# Shaping a minibinder against a post-transcriptional regulator

The target is a post-transcriptional regulator from Bacilli, and the sequence shown may be a single domain of it. The site is mostly helical, with nonpolar side chains among charged ones, and a 71-residue minibinder meets it with three strands and their loops.

Target sequence: MVEHERLFSKVLPVLKSKLEEMNLNGYEGITIEEIWNYCLQKKWRKKNLDEIRIHEAVSTIFSLKASEIVNYLQIQQFQSTNWFSEVNQEELRELLNPTNNNNSDKENV

Starting binder: DERYRIEIRVFIVEGDDGAILTVVRARQISLETGRGLKLATLYFVQPPDQEEPDYTIAEMIQMALEAAAAQ

Structure prediction before any mutation:
């Protein structure tokens, strides 16, 4: 099932057109679902999609660069688990707070 | 001097708040390779409380063609 099916249905023609654009520019092998998931995970991660304006959603899709999506797909196969639920040793920490505490000396995982 | 054709696409999408988005894309497509050469995308938003659009579709298409030619 596709997440946020109502918005997906509204913008499906836009997604199809974006895919055609990428194919015309030599980027083949990307699917509609992969473009959609990229938007959900990277562009709209902190957005309330029930309240997103349609022009925001559409302009995001048309502004995507194929190189960004390809890079994301190369990493995607390691998204099988929520990495917050893996070995990430944060306690009561507000990991969702992207500010401050930029502790670059934390362990590599 | 590569030959090309022009493709125009118009998308009209209504948001849940009643705003109407019109998107016009003008593409140059190579007749030799079939690949895209130039692409312009223009966005036109009609807010839900605005009774008439700012431009006709024909005007929007002309603007997109000019934008594509300028690239």
């Amino acid at each position: 099932m596709v997440e946020h099916e109502r918005l997906f249905s509204k913008v499906l023609p836009v997604l199809k057109s974006k895919l055609e654009e990428m194919n015309l520019n030599g980027y083949e092998g990307i699917t509609i679902e992969e473009i959609w998931n990229y938007c959900l995970q990277k562009k709209w991660r902190k957005k309330n999609l029930d309240e997103i304006r349609i022009h925001e959603a559409v302009s995001t899709i048309f502004s995507l660069k194929a190189s960004e999506i390809v890079n994301y797909l190369q990493i995607q196969q390691f998204q099988s688990t929520n990495w917050f639920s893996e070995v990430n040793q944060e306690e009561l920490r507000e990991l969702l707070n992207p500010t401050n505490n930029n502790n670059s000396d934390k362990e590599n995982v | 001097d590569e030959r090309y054709r022009i493709e125009i696409r118009v998308f009209i999408v209504e948001g849940d708040d009643g705003a109407i988005l019109t998107v016009v894309r003008a593409r140059q497509i190579s007749l030799e390779t079939g690949r895209g050469l130039k692409l312009a995308t223009l966005y036109f938003v009609q807010p839900p409380d605005q009774e008439e659009p700012d431009y006709t579709i024909a005007e929007m298409i002309q603007m997109a063609l000019e934008a594509a030619a300028a690239q």

Every structure here is modelled, and every effect on binding is a prediction rather than a measurement.

At the outset, binder F11, V13, L21 and V23 together cover target P13, S17, I54, H55, V58 and F62. Binder D16 pairs with the target's R6 and K10, while binder R9 and R25 pair with its E20 and E21. Each variant is compared with the working design, meaning the best one so far.

## The third strand

Binder L39 only grazes target E21. Can you tell me whether L39K makes a weaker binder? Yes, it is predicted to be weaker. No reliable bound arrangement emerges, so contacts cannot explain why, but a nearby glutamate is no guarantee that lysine will help.

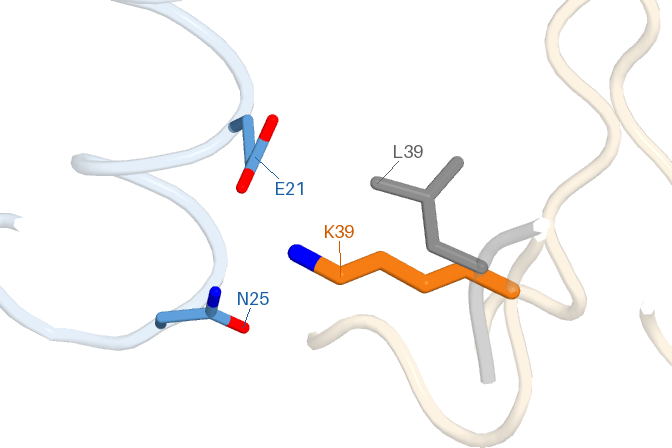
L39K laid onto the earlier pose, with the old side chain gray, the new one orange, and target E21 and N25 blue. Only one of the repeated predictions is pictured each time, with dashes for its possible hydrogen bonds; a bond that most other predictions lack is treated as absent in the text.

Binder V45 rests against target H55. Is V45F likely to harm binding? Yes, harm is expected. The binder's placement becomes uncertain, perhaps because an aromatic ring needs more room than valine leaves.

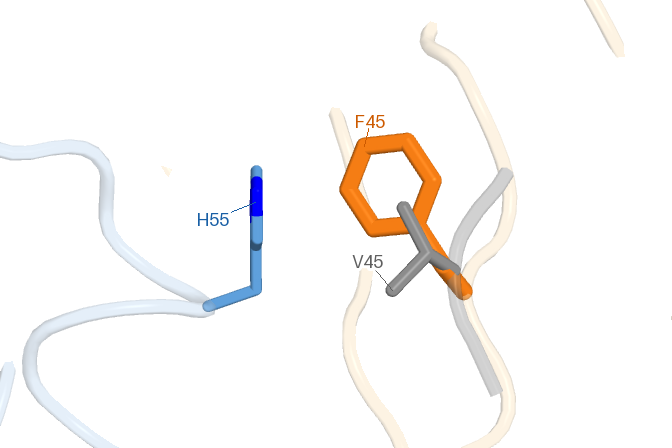
V45F beside target H55.

Return to binder L39 and its faint contact with target E21. Does L39H bind more strongly than the working design? No, it is predicted to be far weaker. There is no dependable structure to inspect, though a polar ring may be a poor stand-in for leucine.

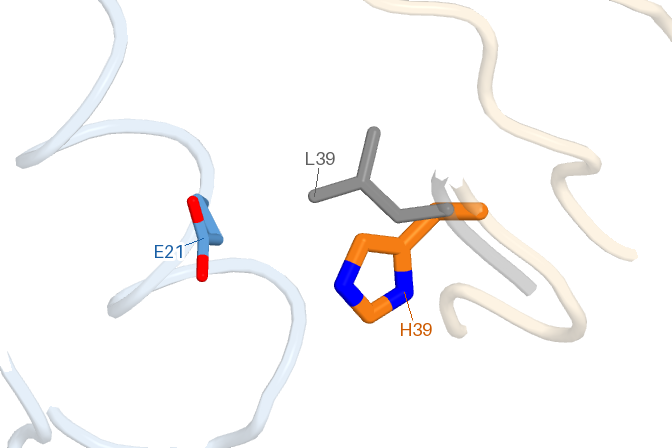
L39H laid onto the earlier pose, near target E21.

L39F keeps that same neighbour of target E21 nonpolar. What does it do to the interaction? It loosens it greatly in the model, again leaving the pose unsettled. With lysine, histidine and phenylalanine all losing, leucine's shape may matter as well as its hydrophobicity.

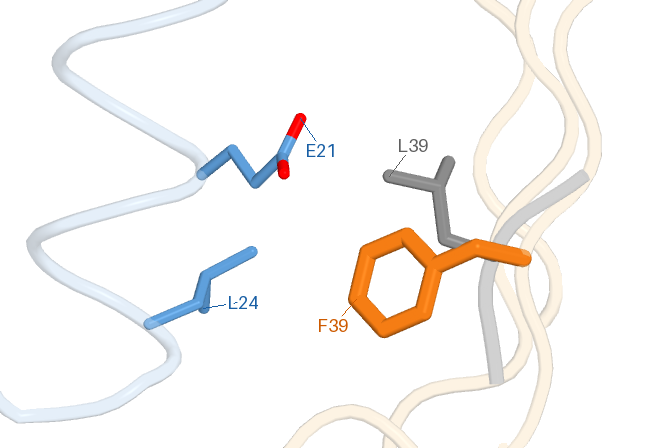
L39F with target E21 and L24.

## The end of the first strand and its loop

Binder G15 lightly brushes target K10 and I54. Would you call G15M beneficial, detrimental or neutral? Strongly detrimental, by prediction. With no trustworthy pose, we can only guess that a long nonpolar chain adds bulk without satisfying the polar groups nearby.

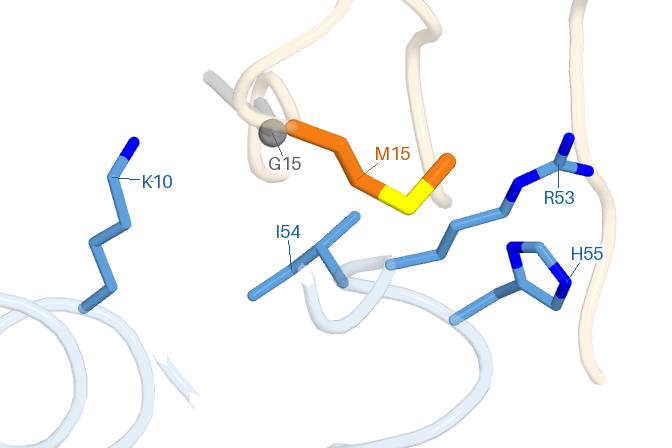
G15M laid onto the earlier pose, among target K10, R53, I54 and H55.

Binder D16 forms salt bridges with target R6 and K10. Does D16E make the binder stickier? No, it is computed to be much less sticky, and its position is poorly defined. The charge is unchanged, so the extra methylene may put the carboxylate in the wrong place.

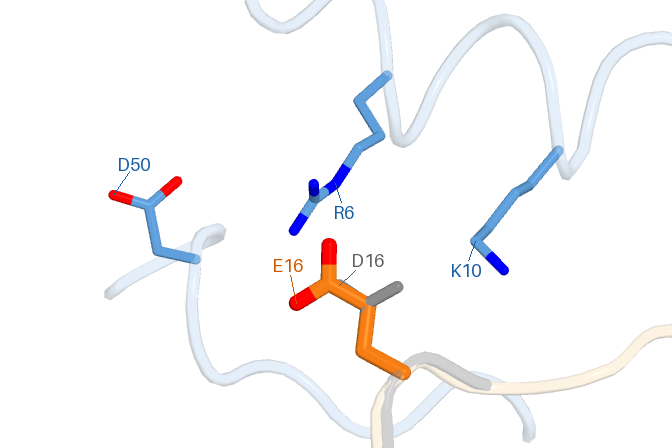
D16E laid onto the earlier pose, with target R6, K10 and D50.

## Across the face of the sheet

Binder R27, on the second strand, lies against target L24. Might R27D make a weaker binder? Yes, the prediction is weaker, with no clear docking. One possibility is that aspartate is repelled by target E20 and E21.

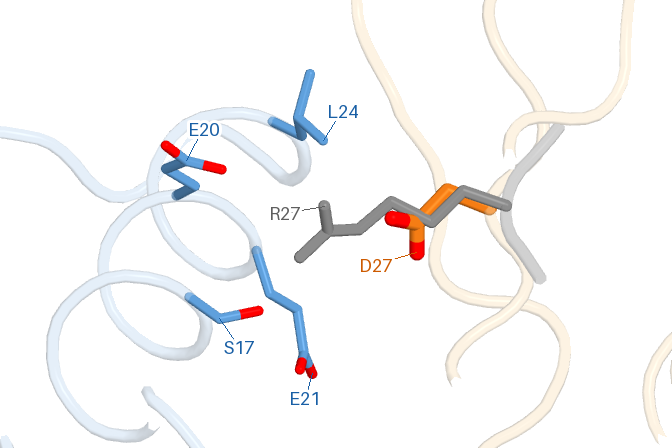
R27D laid onto the earlier pose, with target S17, E20, E21 and L24.

We still have the starting design, whose G15 scarcely reaches target K10 and I54. Is G15E likely to be harmful? No, it is predicted to be highly beneficial, and it enters the working design.

The glutamate lies against target R53 and I54, forms a salt bridge with R53, and hydrogen-bonds to the backbone of I54 and H55. Those two residues begin a helix, where free backbone NH groups typically welcome a carboxylate. Methionine cannot offer one, which may explain the contrast. Binder D17 also gains a salt bridge with target R53, while binder V45 eases away from target H55.

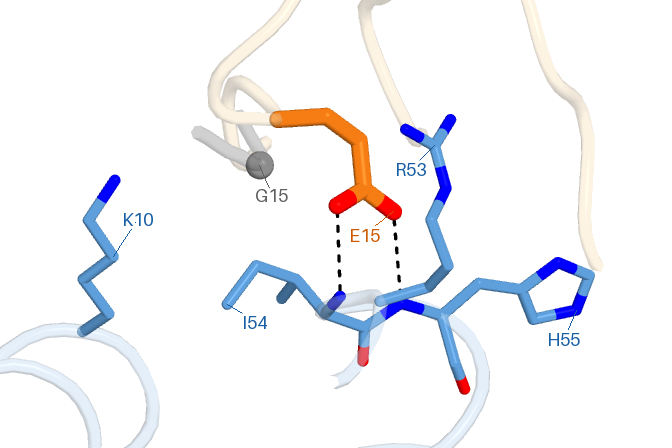
G15E among target K10, R53, I54 and H55.

Binder V45 now just skims target H55. Is the V45Y variant stronger than the working design? No, its predicted binding is far weaker. Tyrosine gains a hydrogen bond to target R53, but binder L21 loses its packing with target I54, and binder Y43 with target H55. As with phenylalanine, a large ring here may crowd the interface.

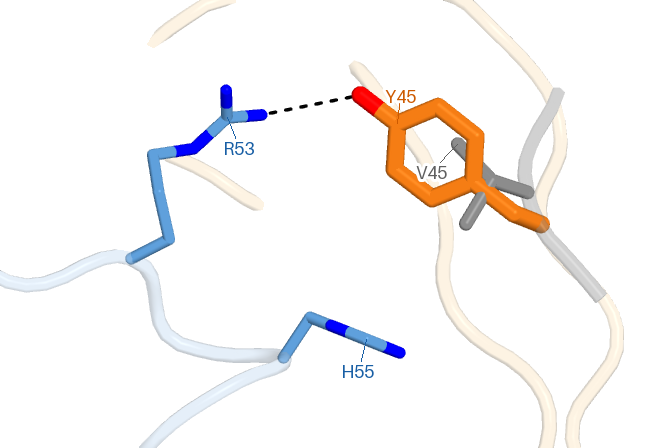
V45Y with target R53 and H55.

Binder R25 makes a salt bridge with target E21 and leans on target F62. What does R25V do to the interaction? The modelled interaction loosens sharply. Valine still touches F62 but cannot pair with E21. Binder R27 trades its own bridge to E21, present in the working design, for bonds to target S17 and E20, and binder L21 leaves target I54. Losing both links to E21 probably matters.

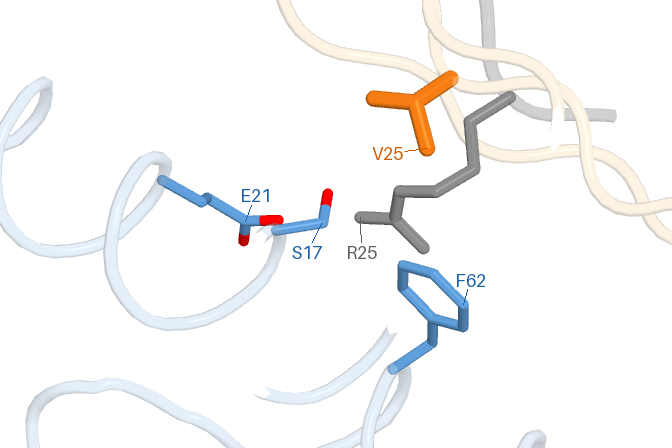
R25V with target S17, E21 and F62.

Binder E7, on the first strand, has no lasting contact with the target. Is E7K beneficial, detrimental or neutral? The prediction is detrimental, even though lysine forms a salt bridge with target E20. The contacts do not explain this loss, although E20 already has a partner in binder R9 and may gain little from another.

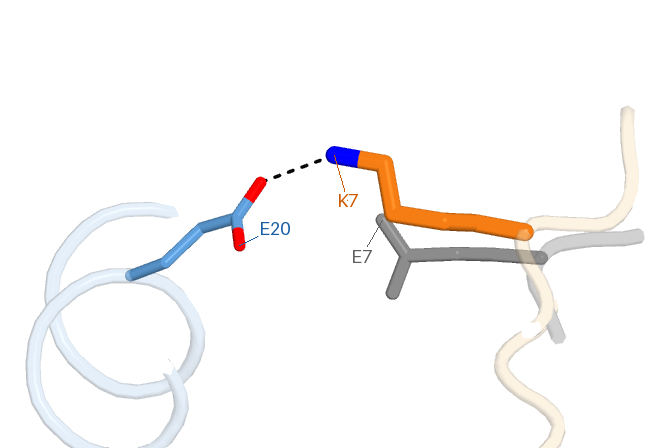
E7K beside target E20.

## The first strand and the basic patch

Binder E15 engages target R53 and the backbone of I54 and H55. Does E15T make the binder stickier? No, it is expected to be far less sticky. No firm pose is found, but threonine is shorter and uncharged, and presumably cannot reproduce glutamate's bonds.

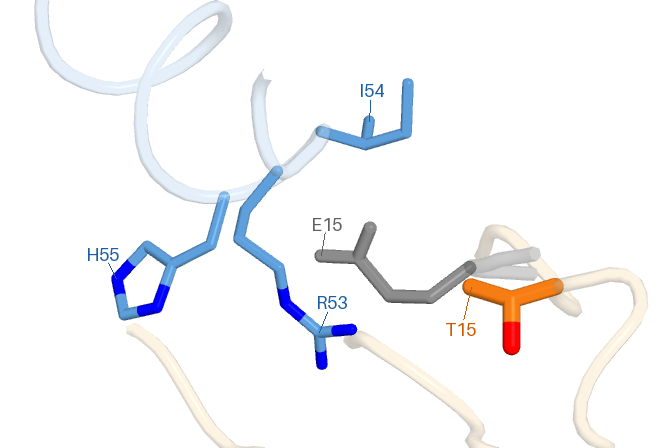
E15T laid onto the earlier pose, with target R53, I54 and H55.

Consider again binder D16, paired with target R6 and K10. Would you say D16Q weakens the binder? Yes, severely, according to the prediction, and the complex becomes ill defined. Glutamine is both longer and neutral. Taken with D16E, this suggests that the position needs aspartate's short reach, and probably its charge too.

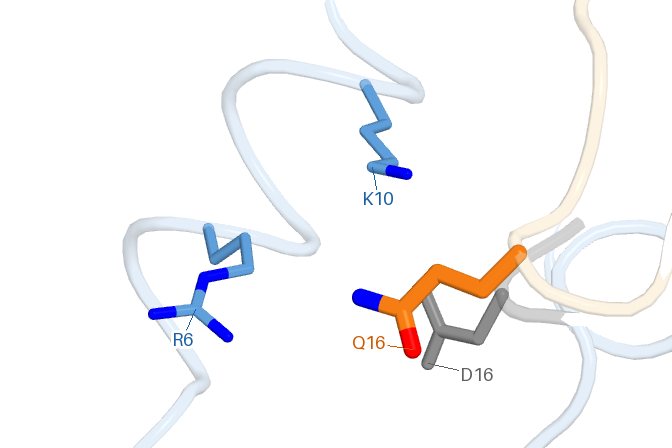
D16Q with target R6 and K10.

Binder F11 nestles among target P13, V14, S17 and F62. Is F11I likely to hurt binding? Yes, it is predicted to hurt a great deal. The new contacts cannot be read with confidence, but a smaller, branched side chain probably cannot cover the surface that the flat ring spans.

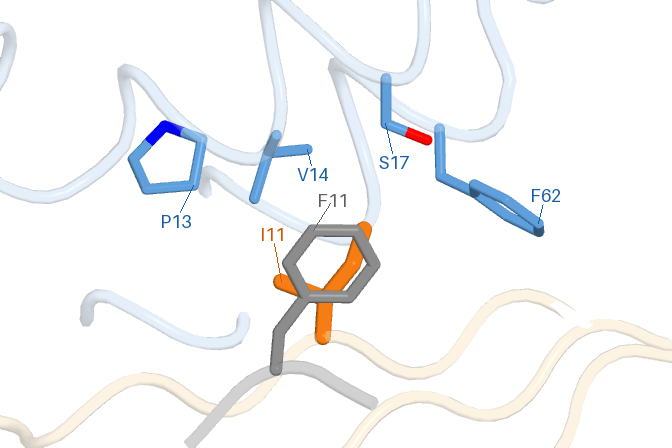
F11I among target P13, V14, S17 and F62.

## The second strand and the loop beyond it

In the working design, binder R27 lies along target E21 and forms a salt bridge with it. Is R27Q the stronger binder? Yes, it is predicted to be stronger, and we carry it forward.

Glutamine settles against target L24. Elsewhere, binder G36 gains a backbone-to-backbone hydrogen bond with L24, binder L39 packs against target E21, and binder T41 meets target F62. A neutral side chain may let this edge sit closer, without the repulsion suspected for aspartate in the starting design.

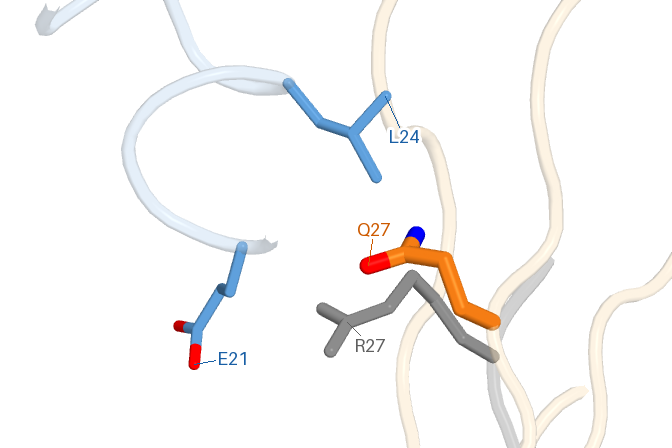
R27Q with target E21 and L24.

Binder G36, in the loop, now holds target L24 through the backbone. What does G36L do to the interaction? It tightens the modelled interaction and joins the working design. Leucine keeps the hydrogen bond and adds packing against target L24 and N25, although binder Q27 lets go of L24. The added buried surface plausibly outweighs that loss.

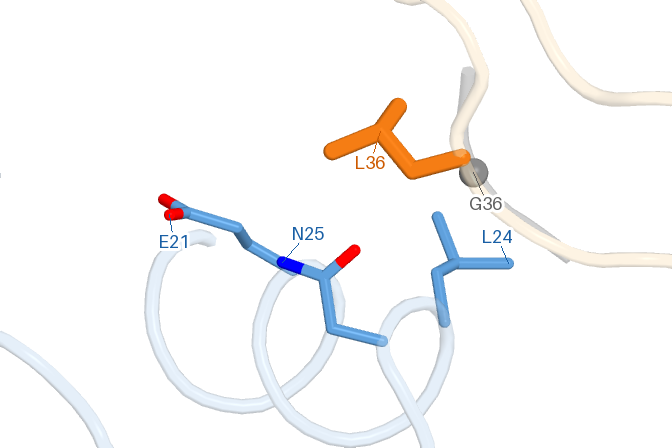
G36L with target E21, L24 and N25.

Binder R25 still pairs with target E21 and touches F62, but it also sits near the like-charged target K18. Which is R25L: beneficial, detrimental or neutral? It is computed to be very detrimental. Leucine hardly reaches target S17 and F62. Binder L21 shifts from target I54 to V58 and binder R35 meets target N25, while binder L36 and L39 lose their packing with target L24 and E21, respectively. As with valine, a nonpolar side chain seems unable to replace arginine's charge and reach.

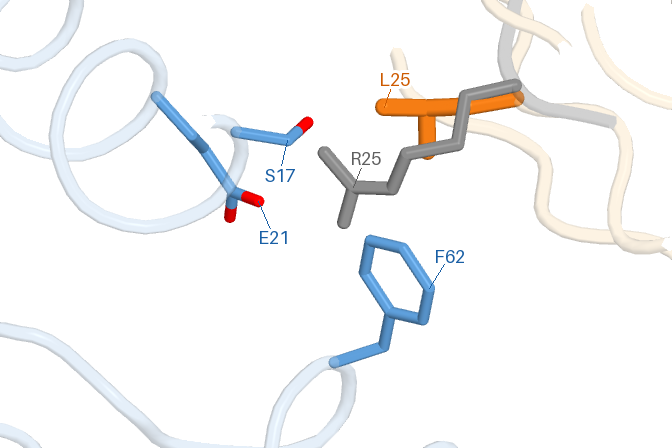
R25L with target S17, E21 and F62.

Binder R35 makes only glancing contact with target N23, L24 and G26. Does R35D make the binder stickier? No, less sticky is the prediction. Aspartate merely brushes L24, and binder L36 loses its backbone hydrogen bond to that residue. A side chain with little contact of its own may still help to position a loop.

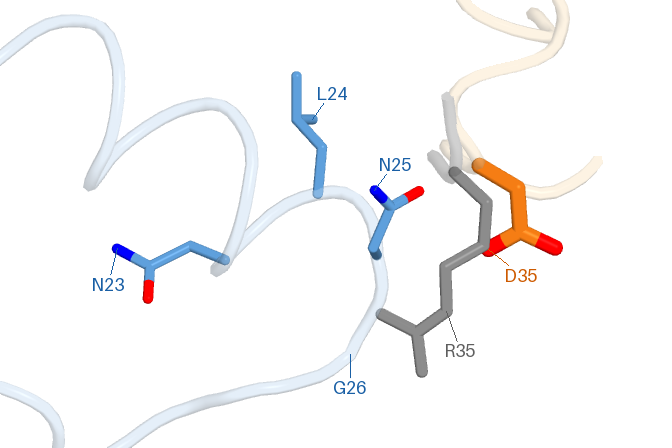
R35D with target N23, L24, N25 and G26.

## Where the third strand meets the helix

Binder Y43 rests on target H55 and S59. Do you suppose Y43D gives a weaker binder? Yes, predicted binding is weaker. Aspartate touches H55 and hydrogen-bonds to it, and binder L21 gains contact with target V58, but the packing against S59 is gone. The new bond apparently does not make up for tyrosine's broad surface.

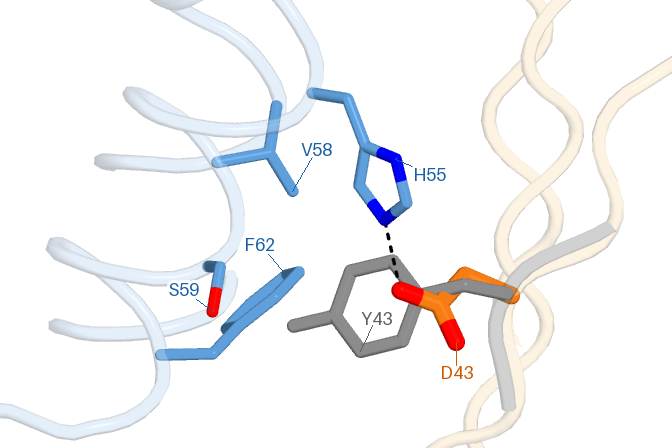
Y43D with target H55, V58, S59 and F62.

## The whole interface

The best design carries G15E, R27Q and G36L. Its modelled interface is confident, and it is predicted to bind far better than the start.

Final binder: DERYRIEIRVFIVEEDDGAILTVVRAQQISLETGRLLKLATLYFVQPPDQEEPDYTIAEMIQMALEAAAAQ

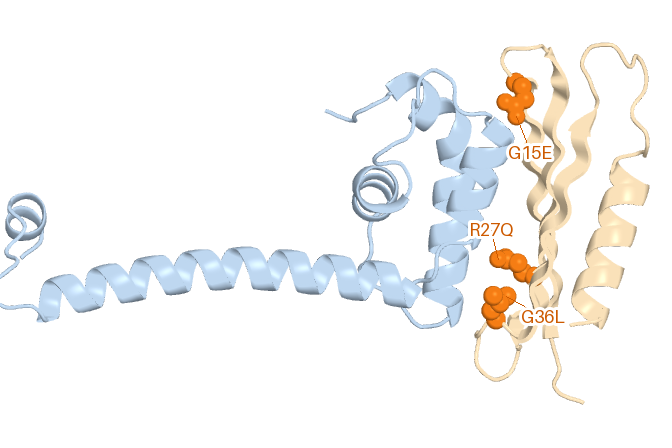
The final complex, with the target pale blue, the binder pale orange, and the side chains changed by G15E, R27Q and G36L as orange spheres.

So what does this target want? At its basic patch, the predictions favor acids of particular lengths: glutamate at binder position 15 to reach the backbone of target I54 and H55, and aspartate at 16 to pair with target R6 and K10. In the final model, binder D17 supplies the salt bridge to target R53.

Across the sheet, they favor aromatic rings at binder F11 and Y43, leucine at 39, and an arginine at 25 that serves both target E21 and F62. Near target L24, they prefer neutral glutamine at binder position 27 and leucine at 36, with R35 left in place.

They disfavor rings at binder positions 39 and 45, lysine at 7 or 39, methionine or threonine at 15, valine or leucine at 25, and aspartate at 27, 35 or 43. Even mild-looking substitutions such as D16E and F11I are predicted to be costly, and a new hydrogen bond or salt bridge does not by itself make a better design.